Designing a minibinder against a flagellar protein from Eubacteriales

The target sequence: MEIVSCKECGKLFNFIRGQRVCPACSRKLEDKFMEVKKYVREHPNVDVKELSEEMDVSVRQINRWVREERLVFSDDSPVGLPCESCGVTIKTGRFCDKCKAELATGFRHAAGQDKRPAPQPAPRKSVADSRMRFLDN

The starting binder, 67 residues long: QNNFSKKELRELRSKKFRKEVYKIIKRYVKRYKKILKDGSDEDLEEDLEDLMDDLIEIYIEVLEELQ

Here is the predicted structure of the unmutated complex.
Amino acid sequence: MEIVSCKECGKLFNFIRGQRVCPACSRKLEDKFMEVKKYVREHPNVDVKELSEEMDVSVRQINRWVREERLVFSDDSPVGLPCESCGVTIKTGRFCDKCKAELATGFRHAAGQDKRPAPQPAPRKSVADSRMRFLDN
Amino acid sequence: QNNFSKKELRELRSKKFRKEVYKIIKRYVKRYKKILKDGSDEDLEEDLEDLMDDLIEIYIEVLEELQ
């Protein structure tokens, strides 16, 4: 826990985690988020820059809400943000499904989807190696 | 997250996890500069902290799936 100044208003507050925004400004951001969510629902083709200007909220804050999966652009709209790994347009989140799966695969290898002592293998019956039972799909 | 299990803490500190994260961060910074030419270094640092938190969450989900 740490005393820091609010990025929105400059007041000192006890920061625990998250954005460096004091509780009062955080509440204002939550109210703004509700307005932004309603606006996007009513104007599904609004791009991020226009949304920022209309709602008086930074593009960076809009991007954060999208990465948090709190703000979701319509599937019927071309509007979205680029996947942060491959650049394809996505409607919410940080990564498209393909890139998220690739990240998880790399992390499984890092965790050593490893050679925990295999259960005593079943009798070998064909070309299948008993150790292949631990391979992921 | 303050209360990771002992295994999760060990895995988060592992050299293998750090290598995977480093590859992702390098790619992110390269793309960030192409897409958000006007972003400040301060904003990039904050966004990298958020990225790290998201990657940790994904890794924790993977670790939980493996147990």

The target site has a basic patch, including Lys7, Arg60, Arg64 and Arg94, and a hydrophobic patch around Phe95, Leu103 and Phe107. The binder initially meets them with its third helix and part of its second. All structures and effects on binding here are computed, not measured. Each variant mutates the current lead, the best binder so far.

Problem: Suppose Glu65→Pro is introduced. What happens to binding?

Solution: It is predicted to weaken. Glu65, near the end of the third helix, forms a salt bridge with target Arg108. Proline makes no lasting contact and, lacking a backbone amide hydrogen, may also disturb the helix.

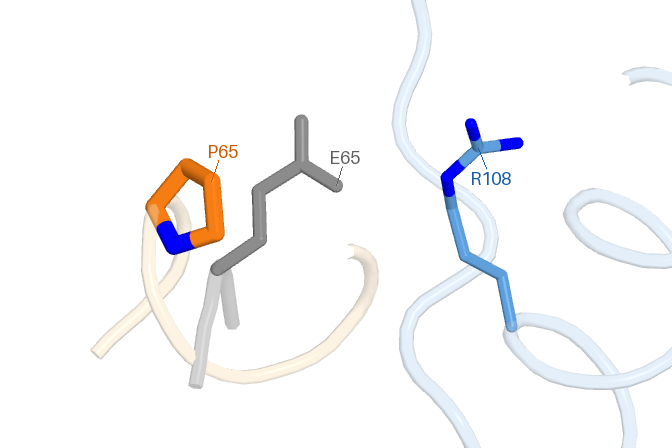
Glu65→Pro beside target Arg108, with the old side chain gray, the new one orange and target residues blue. Throughout, dashed lines are the polar contacts of just the one model drawn; the text follows the consensus of the predictions, so the two can differ.

Problem: Is Leu55→Lys a gain-of-affinity mutation?

Solution: No, predicted affinity falls sharply. Leu55, midway along the third helix, rests against target Phe95 and Leu103. The variant has no reliable binding position, probably because burying a charge there is costly.

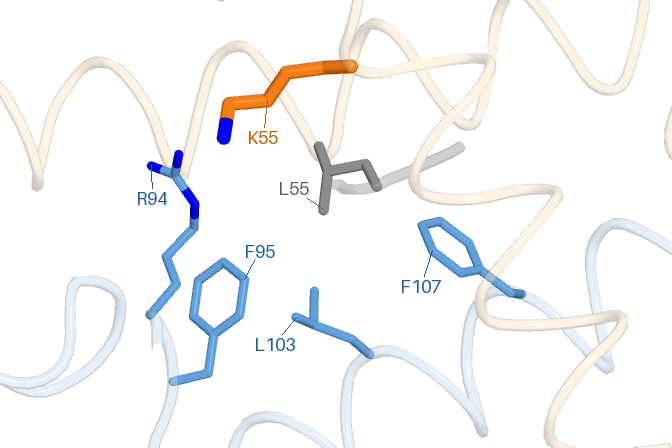
Leu55→Lys overlaid on the earlier pose, with target Arg94, Phe95, Leu103 and Phe107.

Problem: True or false: Glu46→Ile + Glu65→Pro costs some binding.

Solution: True, and the predicted loss is large. The mutations remove third-helix acids that pair with target Lys7 and Arg60, and with Arg108, respectively, and the binder cannot be placed with confidence. Since the proline alone does less harm, Ile46 probably adds to the damage.

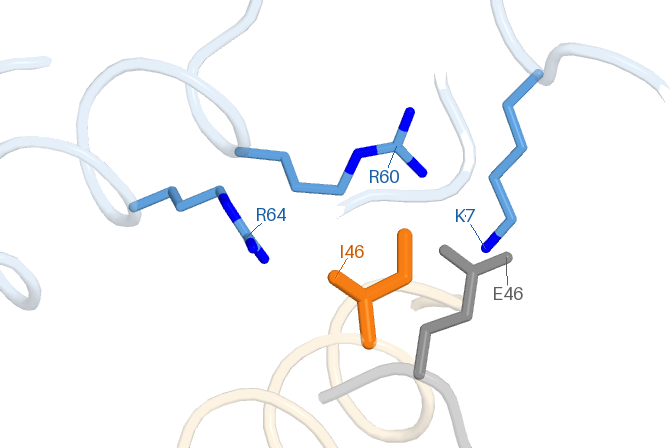
Glu46→Ile with target Lys7, Arg60 and Arg64.

Problem: Say we introduce Val21→Ala. Gain, loss or no real change?

Solution: No real change is predicted, and the current lead stays. Val21, in the second helix, has no consistent partner, and alanine only grazes target Phe107. As the binder shifts, its Arg31 gains a hydrogen bond to the backbone of target Glu84, while its Ile24 leaves Phe107.

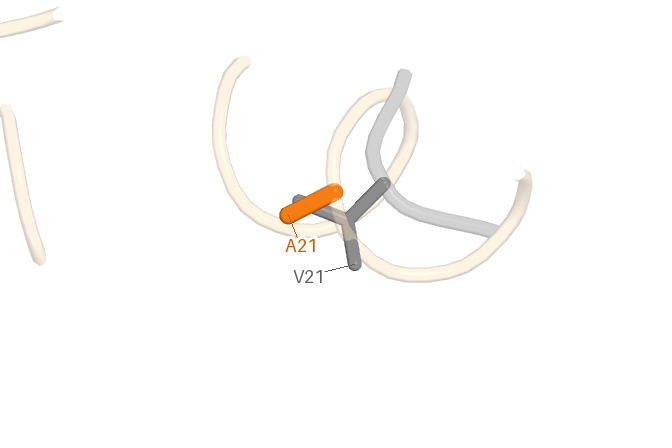
Val21→Ala, with no target residue near enough to draw.

Problem: Should the Asp54→Gln variant bind worse than the current lead?

Solution: No, it is expected to bind about equally, and is not kept. This third-helix position still touches target Arg94 but trades their salt bridge for a hydrogen bond to the backbone of target Arg67. Gains and losses elsewhere may also cancel.

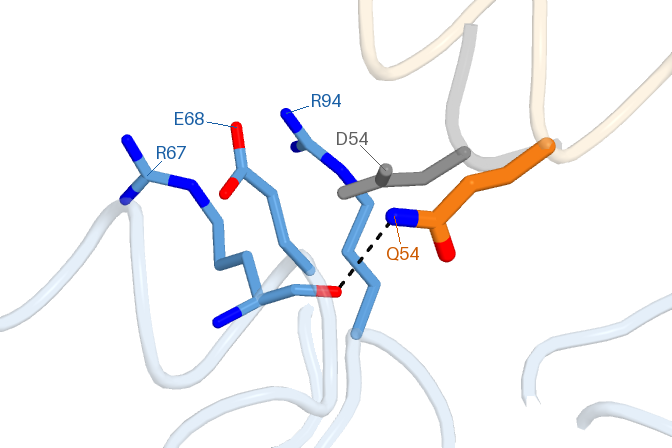
Asp54→Gln with target Arg67, Glu68 and Arg94.

Problem: What happens to binding if Glu20→Ser + Glu46→Gly is introduced?

Solution: It is predicted to weaken greatly. In the second helix, Ser20 only brushes target Ala110, where glutamate packs. Gly46 makes a backbone hydrogen bond to target Arg60 but gives up the salt bridges to it and Lys7. The missing charge is a plausible cause, though neither mutation is tested alone.

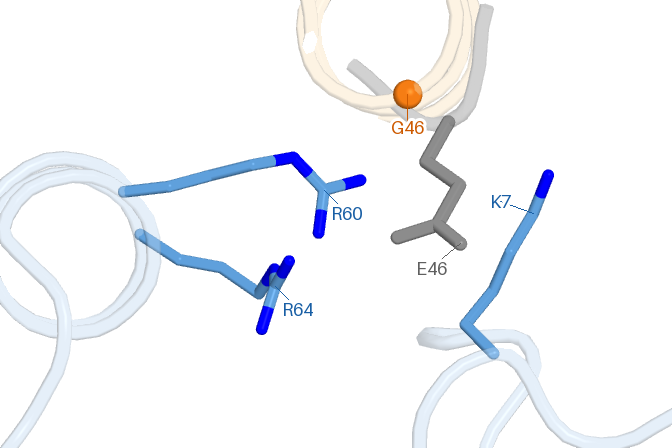
Glu46→Gly with target Lys7, Arg60 and Arg64.

Problem: Does Ile60→Leu raise affinity?

Solution: Yes, predicted affinity improves, and this becomes the current lead. Neither side chain holds a steady target contact from this third-helix position. The binder shifts and its Asp54 stops packing against target Arg94, so the contacts do not explain the gain.

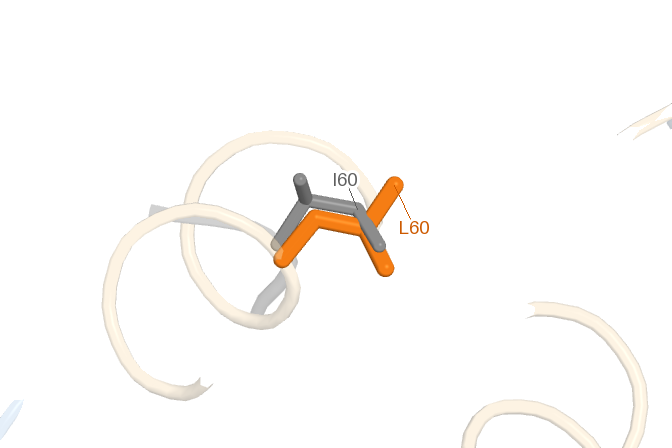
Ile60→Leu, with the old binder overlaid on the new pose and no target residue near enough to draw.

Problem: True or false: Asp43→Thr costs some binding.

Solution: True, modelled binding declines. Early in the third helix, threonine preserves the packing and backbone hydrogen bond with target Arg60, but loses aspartate's salt bridges to target Lys7 and Arg60. Negative charge appears to matter here.

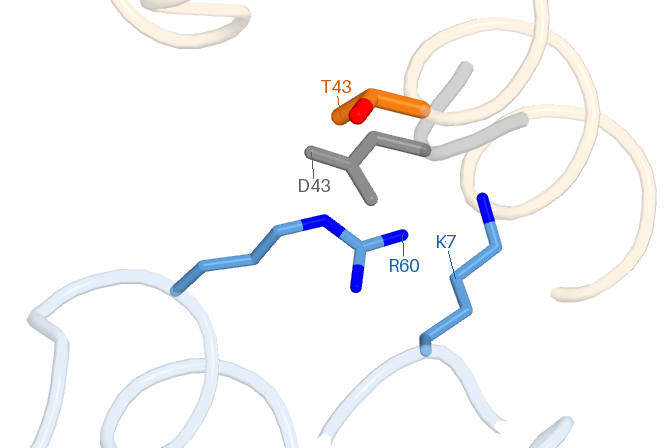
Asp43→Thr with target Lys7 and Arg60.

Problem: Say we build Lys7→Glu + Glu46→Asp into the binder. Gain, loss or no real change?

Solution: A large predicted loss. In the first helix, Glu7 gains contact with target Pro119. Asp46 pairs with target Lys7 and Arg20 but loses glutamate's bridges to Arg60 and Arg64. The shorter acid may lack the reach, although the charge reversal at binder position 7 could contribute.

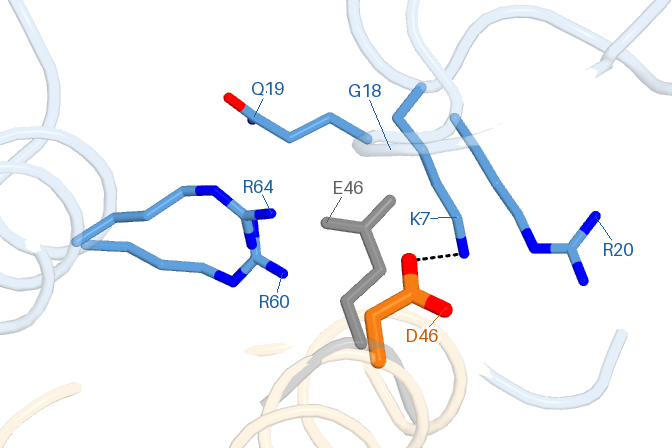
Glu46→Asp with target Lys7, Arg20, Arg60 and Arg64.

Problem: Should the Arg18→Asn variant bind worse than the current lead?

Solution: No, it is predicted to bind better and is carried forward. Arg18, in the loop before the second helix, has no stable partner. Asparagine hydrogen-bonds to the backbone of target Ala110, which may anchor the loop.

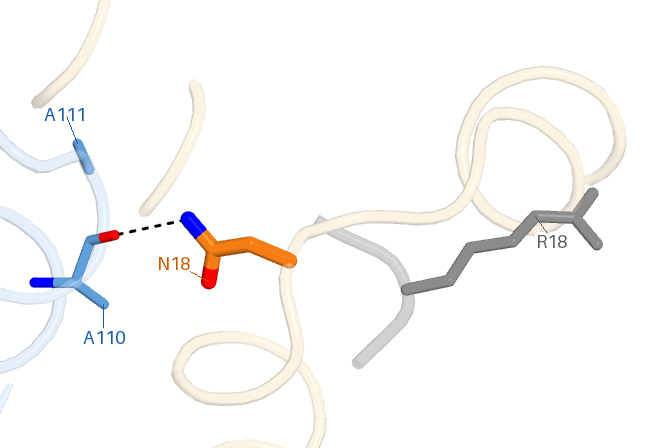
Arg18→Asn with target Ala110 and Ala111, the old binder overlaid on the new pose.

Problem: Suppose Asn18→Val is introduced. How does binding respond?

Solution: It is expected to weaken. Valine's side chain cannot hydrogen-bond, so the link to target Ala110 disappears, and nearby packing rearranges. This supports a role for asparagine's amide.

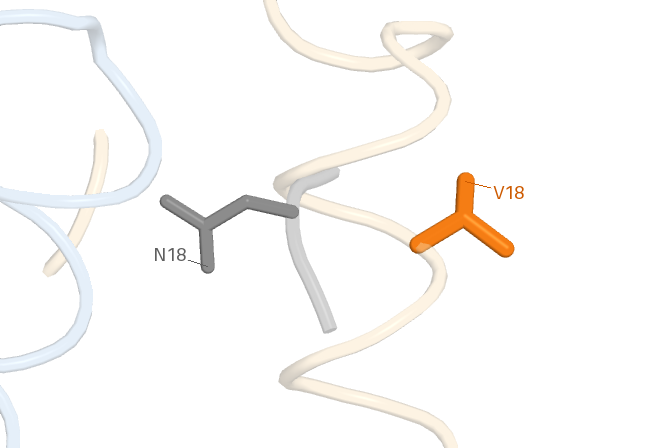
Asn18→Val, with the old binder overlaid on the new pose and no target residue near enough to draw.

Problem: Is Leu51→Lys + Ile58→Leu a gain-of-affinity change?

Solution: No, computed affinity drops steeply. In the third helix, Leu51 lies against target Arg94, and Ile58 against target Leu103, Ala104 and Phe107. The variant finds no convincing placement. Lysine may repel the arginine, but the altered branching at 58 cannot be ruled out.

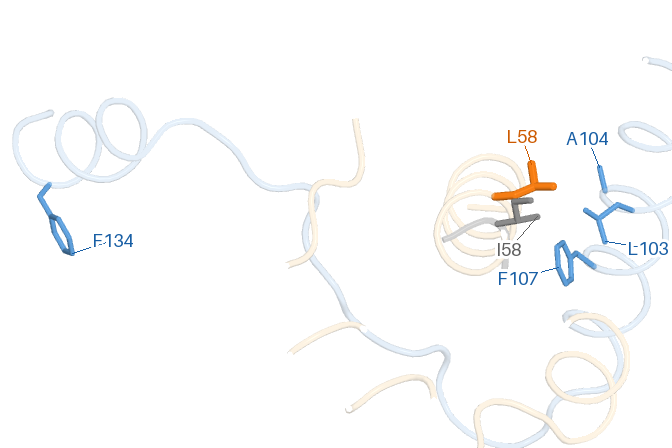
Ile58→Leu with target Leu103, Ala104, Phe107 and Phe134.

Problem: True or false: Ser5→Thr + Ile58→Met costs some binding.

Solution: False; predicted binding improves, and both mutations join the current lead. Loop position 5 has no steady contact either way. Met58 keeps target Phe107 and exchanges Leu103 and Ala104 for Phe95, perhaps because its flexible chain fits against both rings. The binder also shifts, bringing its Phe4 onto target Pro119, Gln120 and Pro121, while its Asn18 loses the hydrogen bond. Neither mutation can take sole credit.

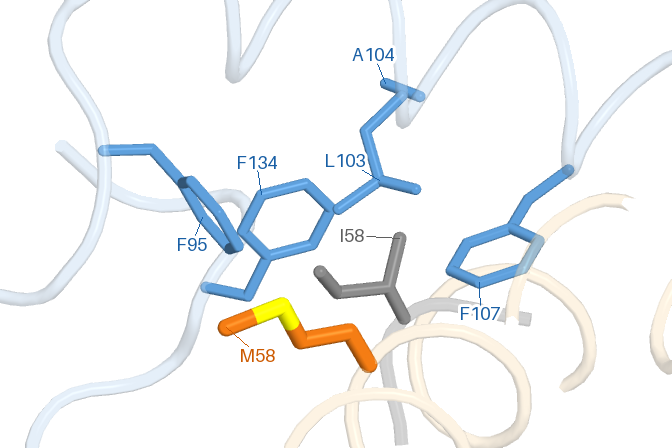
Ile58→Met with target Phe95, Leu103, Ala104 and Phe107.

Problem: Say we introduce Gln1→Lys + Met58→Ile. Gain, loss or no real change?

Solution: A predicted loss. The binder's first residue has no lasting contact in either form. Ile58 touches target Lys100, Leu103, Ala104 and Phe107 but misses Phe95, and binder Phe4 loses its packing. This fits a preference for methionine, though the mutation is again not isolated.

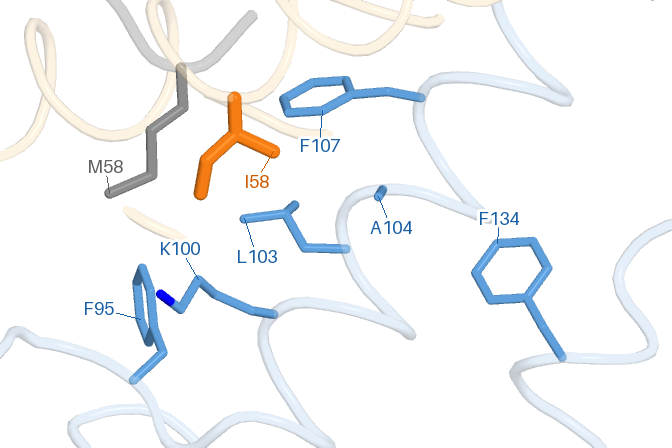
Met58→Ile with target Phe95, Lys100, Leu103, Ala104 and Phe107.

Problem: Should the Ile24→Glu + Leu51→Phe variant bind worse than the current lead?

Solution: Yes, it is predicted to bind worse. Phe51 adds target Glu84 and Phe95 to leucine's contact with Arg94. In the second helix, Glu24 still meets target Gly106 and Phe107, but placing a charge on that nonpolar surface may outweigh the extra packing. Binder Phe4 also loses some contact.

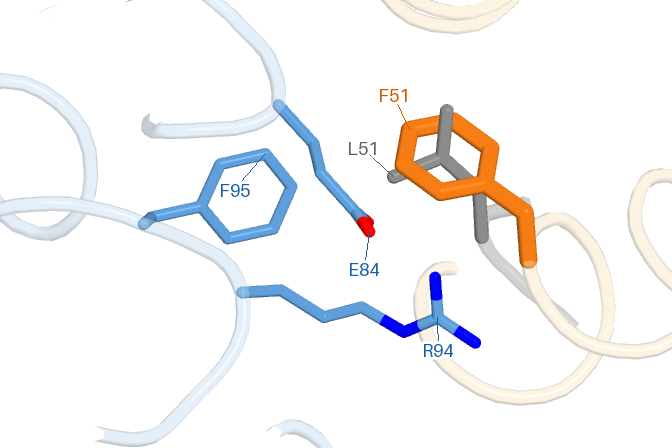
Leu51→Phe with target Glu84, Arg94 and Phe95.

Problem: What happens to binding if Arg31→Lys is introduced?

Solution: Little change is predicted, so the current lead stays. In the second helix, lysine retains arginine's packing and hydrogen bond with target Ser85. The salt bridge to target Glu102 is lost, which suggests it contributes little.

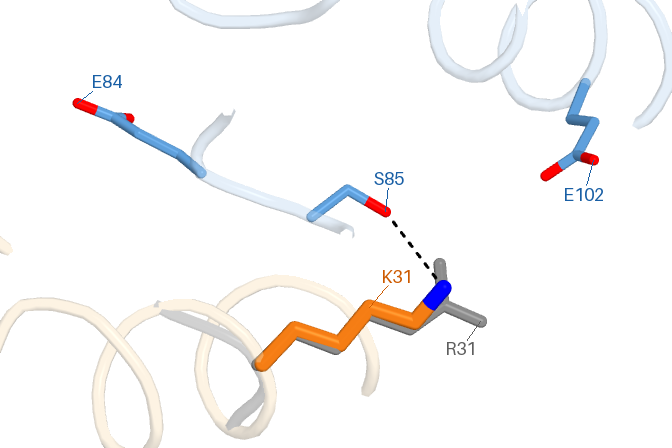
Arg31→Lys with target Glu84, Ser85 and Glu102.

The best design carries Ser5→Thr + Arg18→Asn + Ile58→Met + Ile60→Leu. Its interface is modelled with confidence, and it is predicted to bind far better than the starting binder.

Its sequence: QNNFTKKELRELRSKKFNKEVYKIIKRYVKRYKKILKDGSDEDLEEDLEDLMDDLIEMYLEVLEELQ

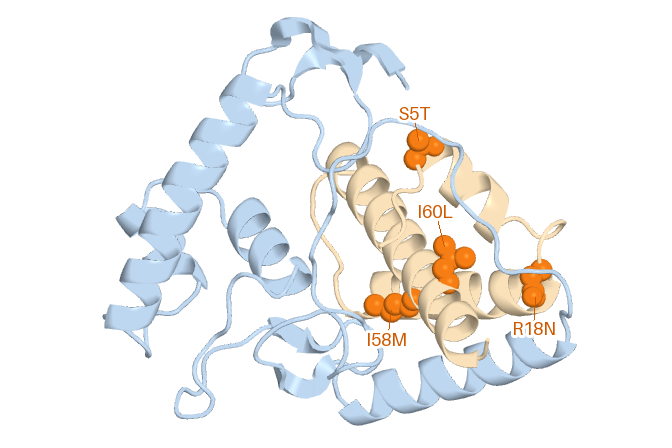
The final complex, with the target pale blue, the binder pale orange and side chains that differ from the start as orange spheres.

The predictions favor a third helix that offers acids to the basic patch and nonpolar side chains to the hydrophobic one. Binder Asp43 pairs with target Arg60, and binder Glu46 reaches target Lys7, Arg60 and Arg64. Binder Leu55 and Met58 together cover target Phe95, Leu103 and Phe107, flanked by binder Ile24 and Leu51. The evidence at 24, 46, 51 and 58 comes only from paired mutations.

Binder Asn18 and Leu60 are each favored as single mutations, although the asparagine's hydrogen bond is absent from the final model, and the leucine's contact with target Pro119 appears only after its gain. Binder positions 21, 31 and 54 tolerate the changes tried. The predictions argue against lysine at 55, proline at 65, valine at 18 and losing the acid at 43, and more tentatively against charges at 24 or 51 and shortening or removing the acid at 46.